Q: The target is a bacterial nitroreductase family deazaflavin-dependent oxidoreductase, with the sequence MTAKGAKSGEAITTPLVCGREGEDCIVVGSKGGAPTHPTWLGNIKANPEVEVEVPTDGGTEKFKARAHVVDDRAERDRLYAEMTKIWPPFADYQKRTDRLIPVVRLERHQ

The starting minibinder is QRWFAISEPLVDGDKVTFDVGILNAATGRIEAVKRVTVDKKKAKTVTVELRAGGLVFAVKLDVANPSPLMREVRPVNQ

Computed backbone of the complex, before any changes:
């Protein structure tokens, strides 16, 4: 995911584990279970238009997306559980911190 | 092709913990995950081996800055 820095305006590329739901990507602000949110969370809140690069067979695919922090708790919990199936350490990350680890939907532009 | 992914490190005193996985680009699935804990006073680098699809993949990481998080990997000789 490449997003603009909230203060600098410079493009910042952050590699993330990405789940898929339809054409959208799901990413998680776990920061390995650290007590504070990742810097990219503030960046996408300030500028939610991002570029996503995903691996494909034989290369990568790039597309533009809009980031939405999942505010509904039931939907957030469902998506976090799906992400834990992809990357099992996510279960431990949530246990390491009191903060509710945010889930972000990257909605692919048509 | 296969890529590896690494979590952001969690530092607890002198111990640095991160997770390393192998991503299969064709299926979009994580095929292996291994947790690594190192004492940053005792080692500046660590070599992580993962097994996926009958192959062994190895990567050498800087303990203070264990980048990259996603890149193509090749198996070591079998």
């Amino acid at each position: 995911m490449t997003a603009k820095g909230a203060k600098s305006g410079e493009a910042i590329t952050t590699p993330l584990v990405c789940g898929r739901e339809g054409e959208d990507c799901i990413v998680v602000g776990s920061k390995g279970g650290a007590p504070t949110h990742p810097t990219w969370l503030g960046n996408i809140k300030a500028n939610p238009e991002v570029e996503v690069e995903v691996p494909t067979d034989g290369g990568t695919e790039k597309f533009k997306a809009r980031a939405h922090v999942v505010d509904d708790r039931a939907e957030r919990d469902r998506l976090y559980a799906e992400m834990t199936k992809i990357w099992p350490p996510f279960a431990d990350y949530q246990k390491r911190t009191d903060r509710l680890i945010p889930v972000v939907r990257l909605e692919r532009h048509q | 092709q296969r890529w590896f992914a690494i979590s952001e490190p969690l530092v607890d005193g002198d111990k640095v913990t991160f997770d390393v996985g192998i991503l299969n680009a064709a299926t979009g699935r994580i095929e292996a995950v291994k947790r690594v804990t190192v004492d940053k006073k005792k080692a500046k680098t660590v070599t992580v081996e993962l097994r996926a699809g009958g192959l062994v993949f190895a990567v050498k990481l800087d303990v203070a800055n264990p980048s990259p998080l996603m890149r193509e990997v090749r198996p070591v000789n079998q």

A: All structures and binding outcomes here are computed from modelled interfaces, not measured.

Q: Would D19->T in the binder tighten or loosen its grip on the target?

A: Loosen it, by prediction. D19, on the second strand, lies against the target's W87, P89 and Y93 and hydrogen-bonds to Y93. With threonine, the model finds no reliable placement for the binder. The shorter, uncharged side chain probably cannot replace that bond.

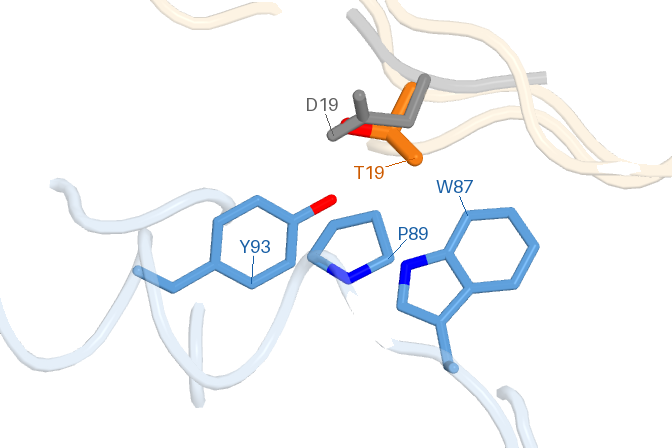
D19->T, overlaid on the earlier pose beside target W87, P89 and Y93, with the old side chain gray, the new one orange and target residues blue. Here and below, any dashes link polar atoms that lie close in one sampled model; the text follows the consensus of the predictions, so the two can differ.

Q: How does E8->D + L10->D + D19->R change binding?

A: It erodes predicted binding, and the pose becomes uncertain. On the first strand, E8 meets target K31, and L10 meets target A34 and R96. The swaps shorten one side chain, charge a greasy one and reverse the charge at 19, so any could be responsible.

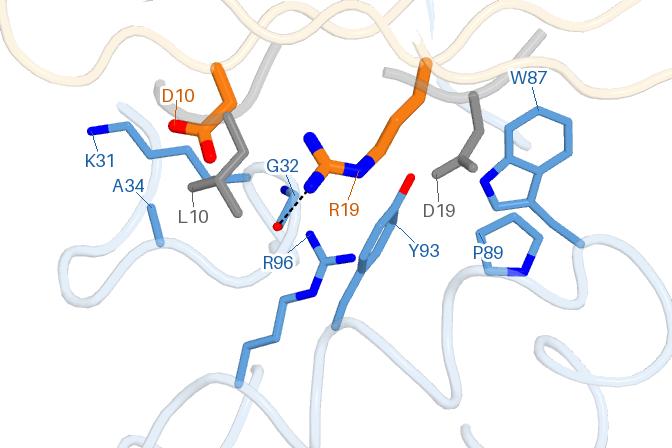
D19->R and L10->D, with target K31, A34, W87, Y93 and R96.

Q: Does A5->V + G21->S + A26->P gain or lose affinity?

A: It is expected to lose affinity. Strand residue A5 rests on target W87, its neighbour G21 grazes the same ring, and loop residue A26 meets target D57. No convincing complex emerges. Crowding near W87 or a stiffened loop could explain that.

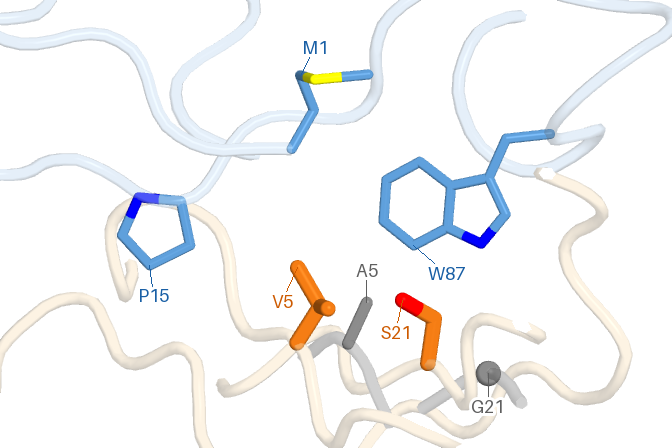
A5->V and G21->S near target M1, P15 and W87.

Q: Is L23->R + A26->Y + L69->K an upgrade or a downgrade?

A: A predicted downgrade, with no dependable pose. L23, on the second strand, covers target P55, A26 sits by target D57, and L69 brushes target P15. Charged side chains may suit those proline rings poorly, though the bulky tyrosine could equally be at fault.

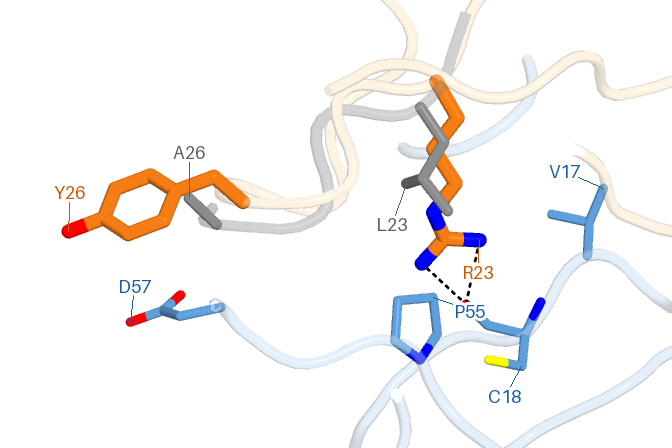
L23->R and A26->Y near target V17, P55 and D57.

Q: How does F4->Y alter recognition of the target?

A: Modelled recognition improves, and this candidate becomes the reference. Neither ring at this first-strand position holds a steady target contact. However, binder S7 now leans on target W87 and hydrogen-bonds to Y93, so the added hydroxyl may act indirectly, through how the strand settles.

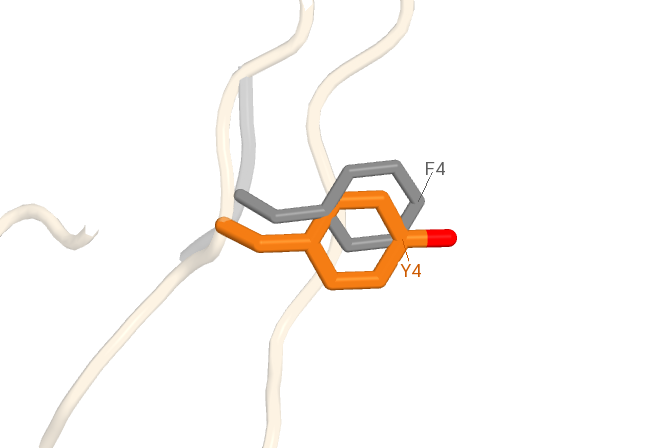
F4->Y, with no target residue near enough to draw.

Q: Would D19->I tighten or loosen the grip?

A: Loosen it sharply, according to the model, which cannot settle on a pose. Isoleucine is greasy enough for target W87 and P89, but it offers nothing to the Y93 hydroxyl, which likely needs the polar partner aspartate provides.

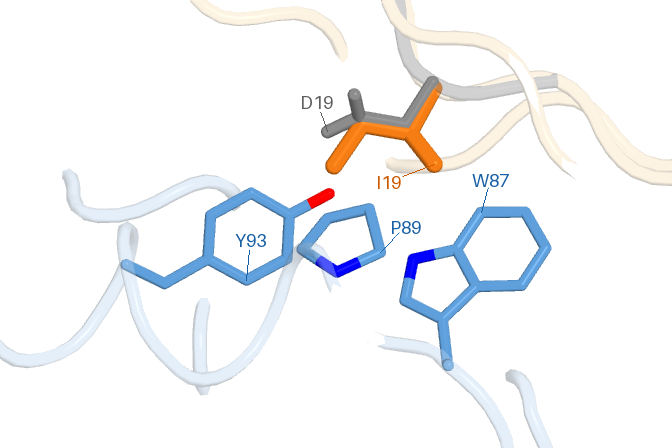
D19->I, overlaid on the earlier pose beside target W87, P89 and Y93.

Q: What does A25->F do to binding?

A: It weakens computed binding and leaves the docking in doubt. A25 sits in a loop against target P55. Aromatic rings often stack well on proline, but this spot may only have room for something small.

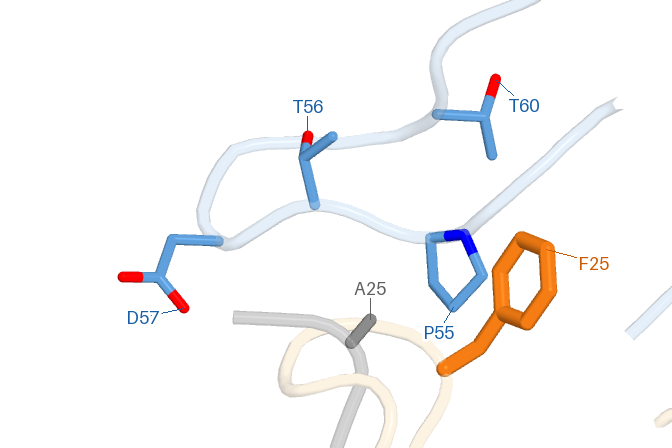
A25->F beside target P55, T56, D57 and T60.

Q: Does D19->E gain or lose affinity against the reference?

A: It loses a great deal of predicted affinity, and no trustworthy pose remains. Glutamate keeps the charge but adds a carbon. That suggests the fit against target W87, P89 and Y93 depends on exactly where the carboxylate lands.

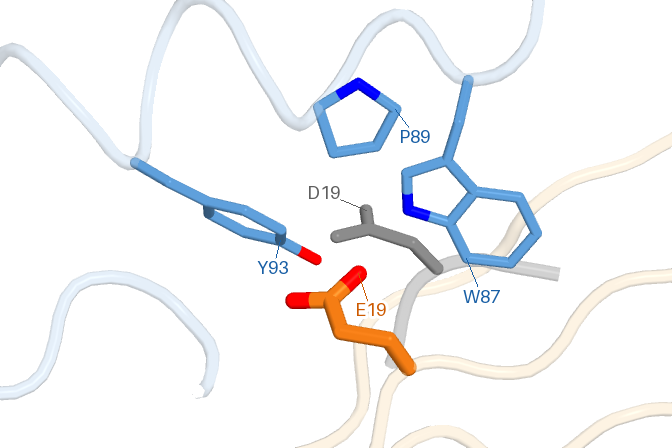
D19->E beside target W87, P89 and Y93.

Q: Is A5->D + S7->L + G21->I an upgrade or a downgrade?

A: A steep downgrade in the prediction, with no clear binding arrangement. All three strand positions border target W87, A5 and G21 only lightly. Leucine cannot keep S7's hydrogen bond to target Y93, while the other swaps bring charge and bulk toward the tryptophan. Their effects cannot be separated.

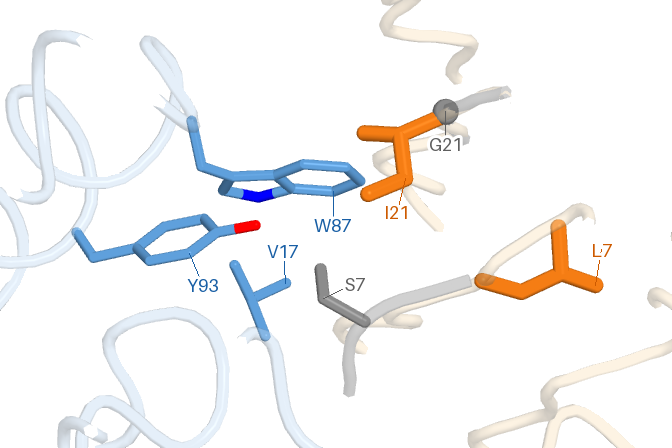
S7->L and G21->I, overlaid on the earlier pose near target V17, W87 and Y93.

Q: How does A26->N alter recognition?

A: Predicted recognition worsens. In the reference this loop alanine only skims target D57. Asparagine could in principle hydrogen-bond there, but the candidate has no credible pose, and so slight a contact does not explain the loss.

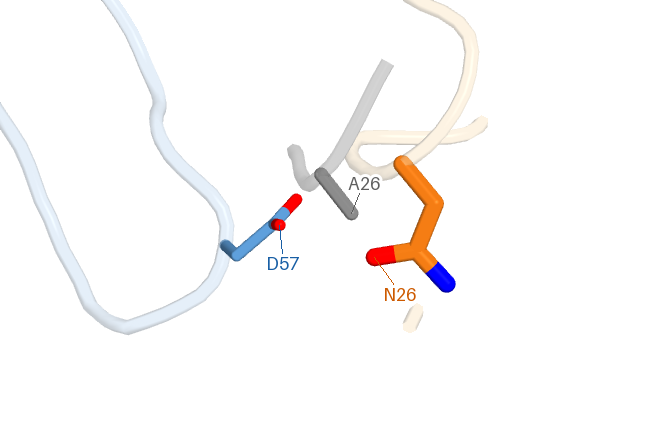
A26->N beside target D57.

Q: Would G21->P tighten or loosen the grip?

A: Loosen it greatly, the model suggests, leaving the binder without a firm placement. G21 makes only glancing contact with target W87, but it lies in the strand carrying D19 and L23. Proline removes a backbone hydrogen-bond donor and probably distorts that strand.

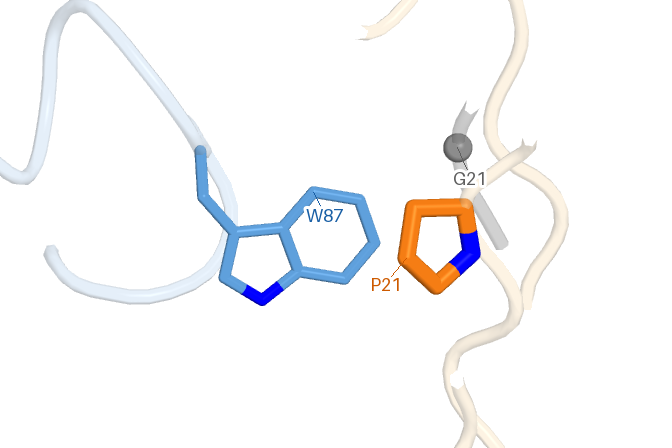
G21->P beside target W87.

Q: How does I6->L change binding?

A: It boosts predicted binding greatly, making this the new reference. Isoleucine on the first strand has no steady target contact, whereas leucine just reaches W87. Binder Y4 now rests on target P55, and E8 meets target G32 and hydrogen-bonds to its backbone. Binder W3 leaves P55, and S7 gives up W87 and Y93. Moving the side chain's branch away from the backbone seems to let the strand reseat.

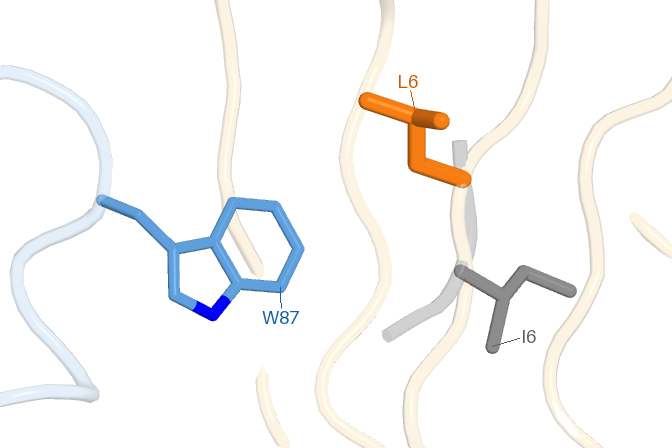
I6->L beside target W87.

Q: Does D19->M gain or lose affinity?

A: It loses heavily in computed affinity, and the pose is again unresolved. Flexible methionine might mould itself to target W87 and P89, but it is a poor hydrogen-bond partner for Y93. Even the reseated binder appears to depend on aspartate.

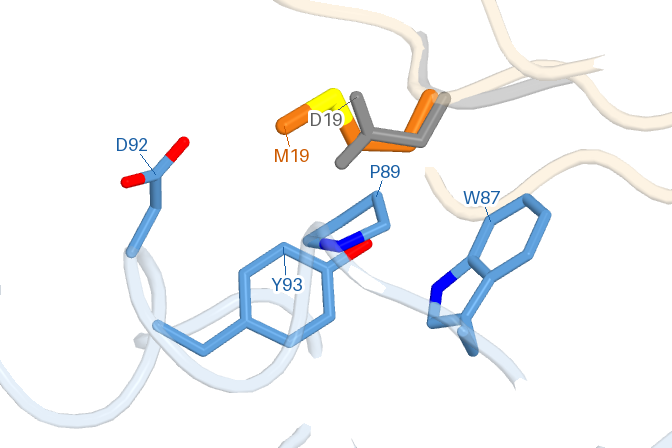
D19->M beside target W87, P89, D92 and Y93.

Q: Is Y4->L an upgrade or a downgrade?

A: A large predicted downgrade. Tyrosine lies on target P55, while leucine finds no lasting contact, and the pose shifts. Binder W3 takes up target P55 and T60, and A5 presses on W87, but E8 and L10 lose target G32, including the backbone hydrogen bond. The ring on proline probably helps hold the strand in place.

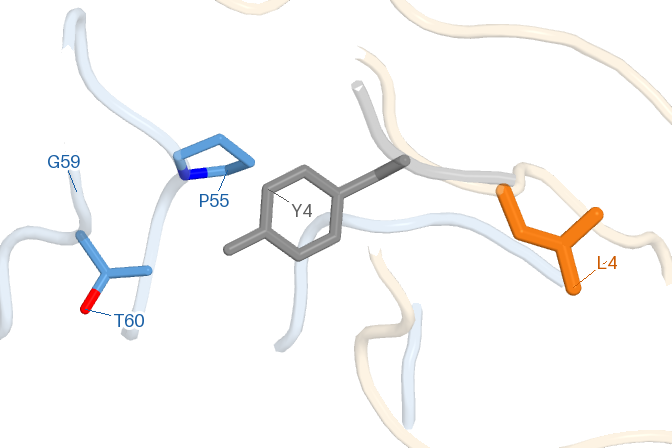
Y4->L near target P55, G59 and T60.

Q: How does L10->F + V56->T + P68->M alter recognition?

A: Modelled recognition worsens severely. Position 10 trades target G32, A34 and R96 for G33 and A34. Binder position 56, on the fifth strand, has no steady target contact either way, and loop position 68 keeps target P15. Elsewhere, binder Y4 loses P55 and E8 loses G32. The first strand seems dislodged, but this candidate cannot show which swap does it.

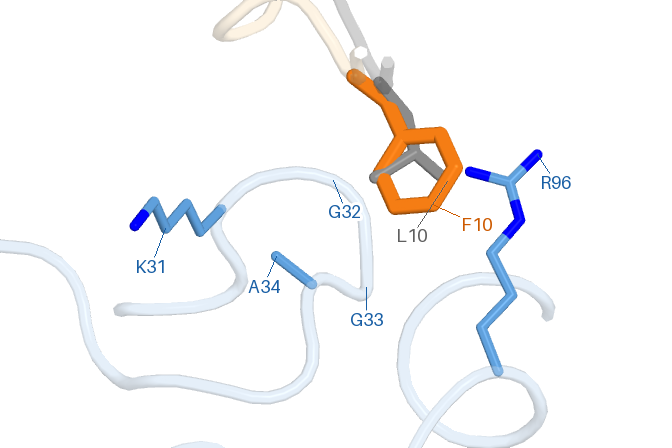
L10->F near target G32, G33, A34 and R96.

Q: Would S7->A + L10->F + S67->A tighten or loosen the grip?

A: Tighten it, by prediction, and all three swaps pass into the reference. Positions 7 and 67, in strand and loop, make no steady target contact before or after. F10 lies on target G33 and R96, where leucine met G32, A34 and R96. A flat ring can suit both glycine backbone and arginine, though the alanines may contribute too. Evidently phenylalanine is tolerated here.

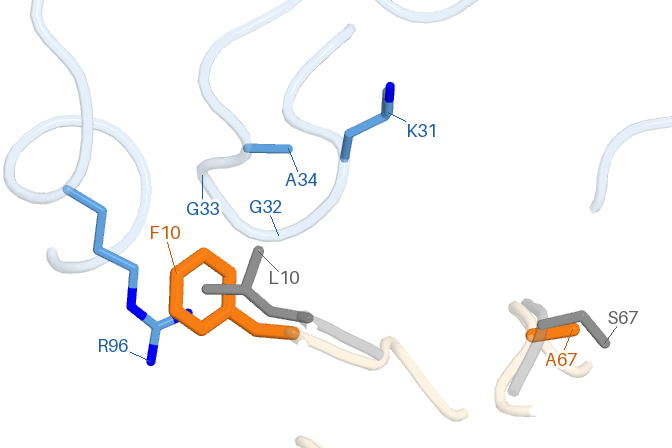
L10->F and S67->A, with target G32, G33, A34 and R96.

Q: What does P68->M alone do to binding?

A: It leaves expected binding about as is, so the reference stays. Methionine keeps target P15 and adds L16, while binder E8 gains hydrogen bonds to target S30 and the K31 backbone. The extra contacts bring no clear benefit. With L10->F and P68->M each tolerated, the earlier triple's loss may come from V56->T or from the combination.

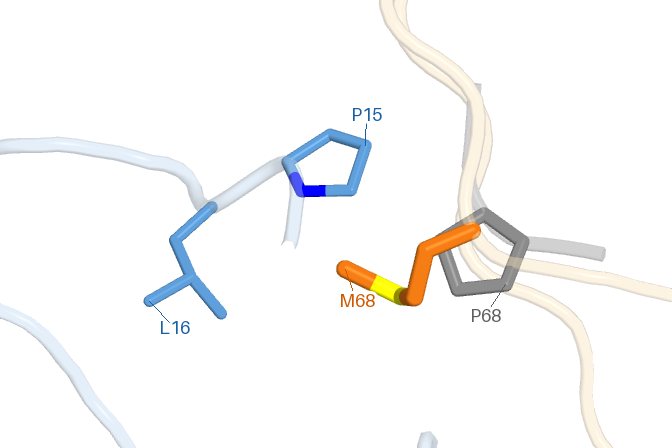
P68->M beside target P15 and L16.

Q: Does I30->P gain or lose affinity?

A: It loses much of its predicted affinity. I30, on the third strand, spans target V17 and W87. Proline meets I86 and W87 instead, and binder A25 slips off target P55. Proline likely both shortens the hydrophobic reach and disturbs the strand leading out of A25's loop.

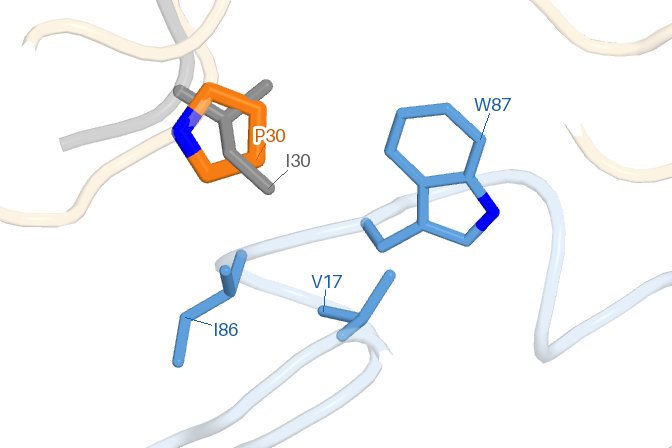
I30->P near target V17, I86 and W87.

Q: Is L69->E an upgrade or a downgrade?

A: Neither; the prediction is a sideways move, and leucine stays. Both side chains on this sixth strand only brush target P15, so the position probably lies far enough out to accept a charge.

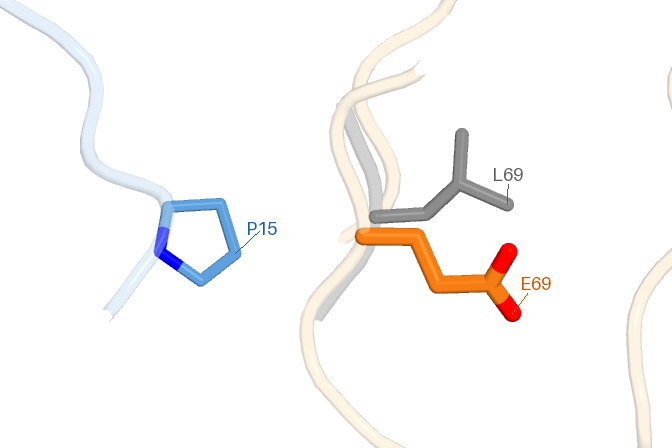
L69->E beside target P15.

Q: Which design comes out best overall?

A: The one carrying F4->Y + I6->L + S7->A + L10->F + S67->A. It is predicted to bind far better than the start, with a confidently modelled interface. Its sequence is QRWYALAEPFVDGDKVTFDVGILNAATGRIEAVKRVTVDKKKAKTVTVELRAGGLVFAVKLDVANPAPLMREVRPVNQ

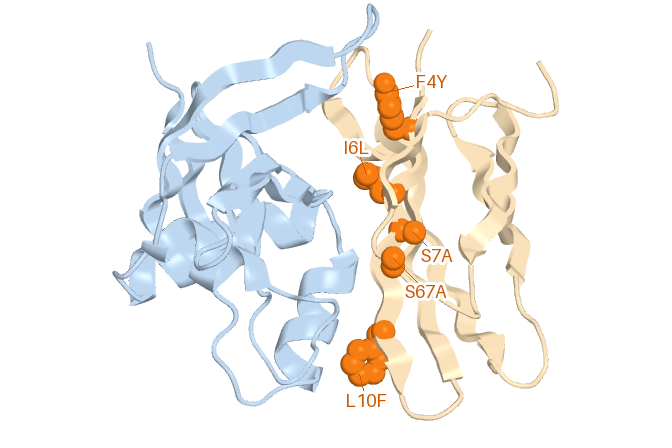
The final complex, with the target pale blue, the binder pale orange and side chains that differ from the start as orange spheres.

Q: What does this target want from a binder?

A: The predictions favor aspartate at binder position 19, set against target W87 and P89 and hydrogen-bonded to Y93. Every replacement tried fares worse, even glutamate. Hydrophobic side chains at binder L6, I30 and V33 surround W87, with I30 also reaching target V17.

Target P55 is the other hub, covered by binder Y4, L23, A25 and M70. There the predictions prefer tyrosine to leucine at 4, and small alanines at 25 and nearby 26.

The target's glycine-rich loop takes binder E8, which hydrogen-bonds to the G32 backbone, and F10, which lies between G33 and R96, although that ring's benefit is never isolated. Binder R2 hydrogen-bonds to target D57, and binder R35 forms a salt bridge with target D92 despite the like charge of R96 nearby. Neither arginine is varied.

The predictions argue against proline at strand positions 21 and 30, against bulk in the loop at 25 and 26, and against swaps that pull the first strand off P55 and G32. Positions 68 and 69 tolerate the swaps tried there alone, without a clear gain.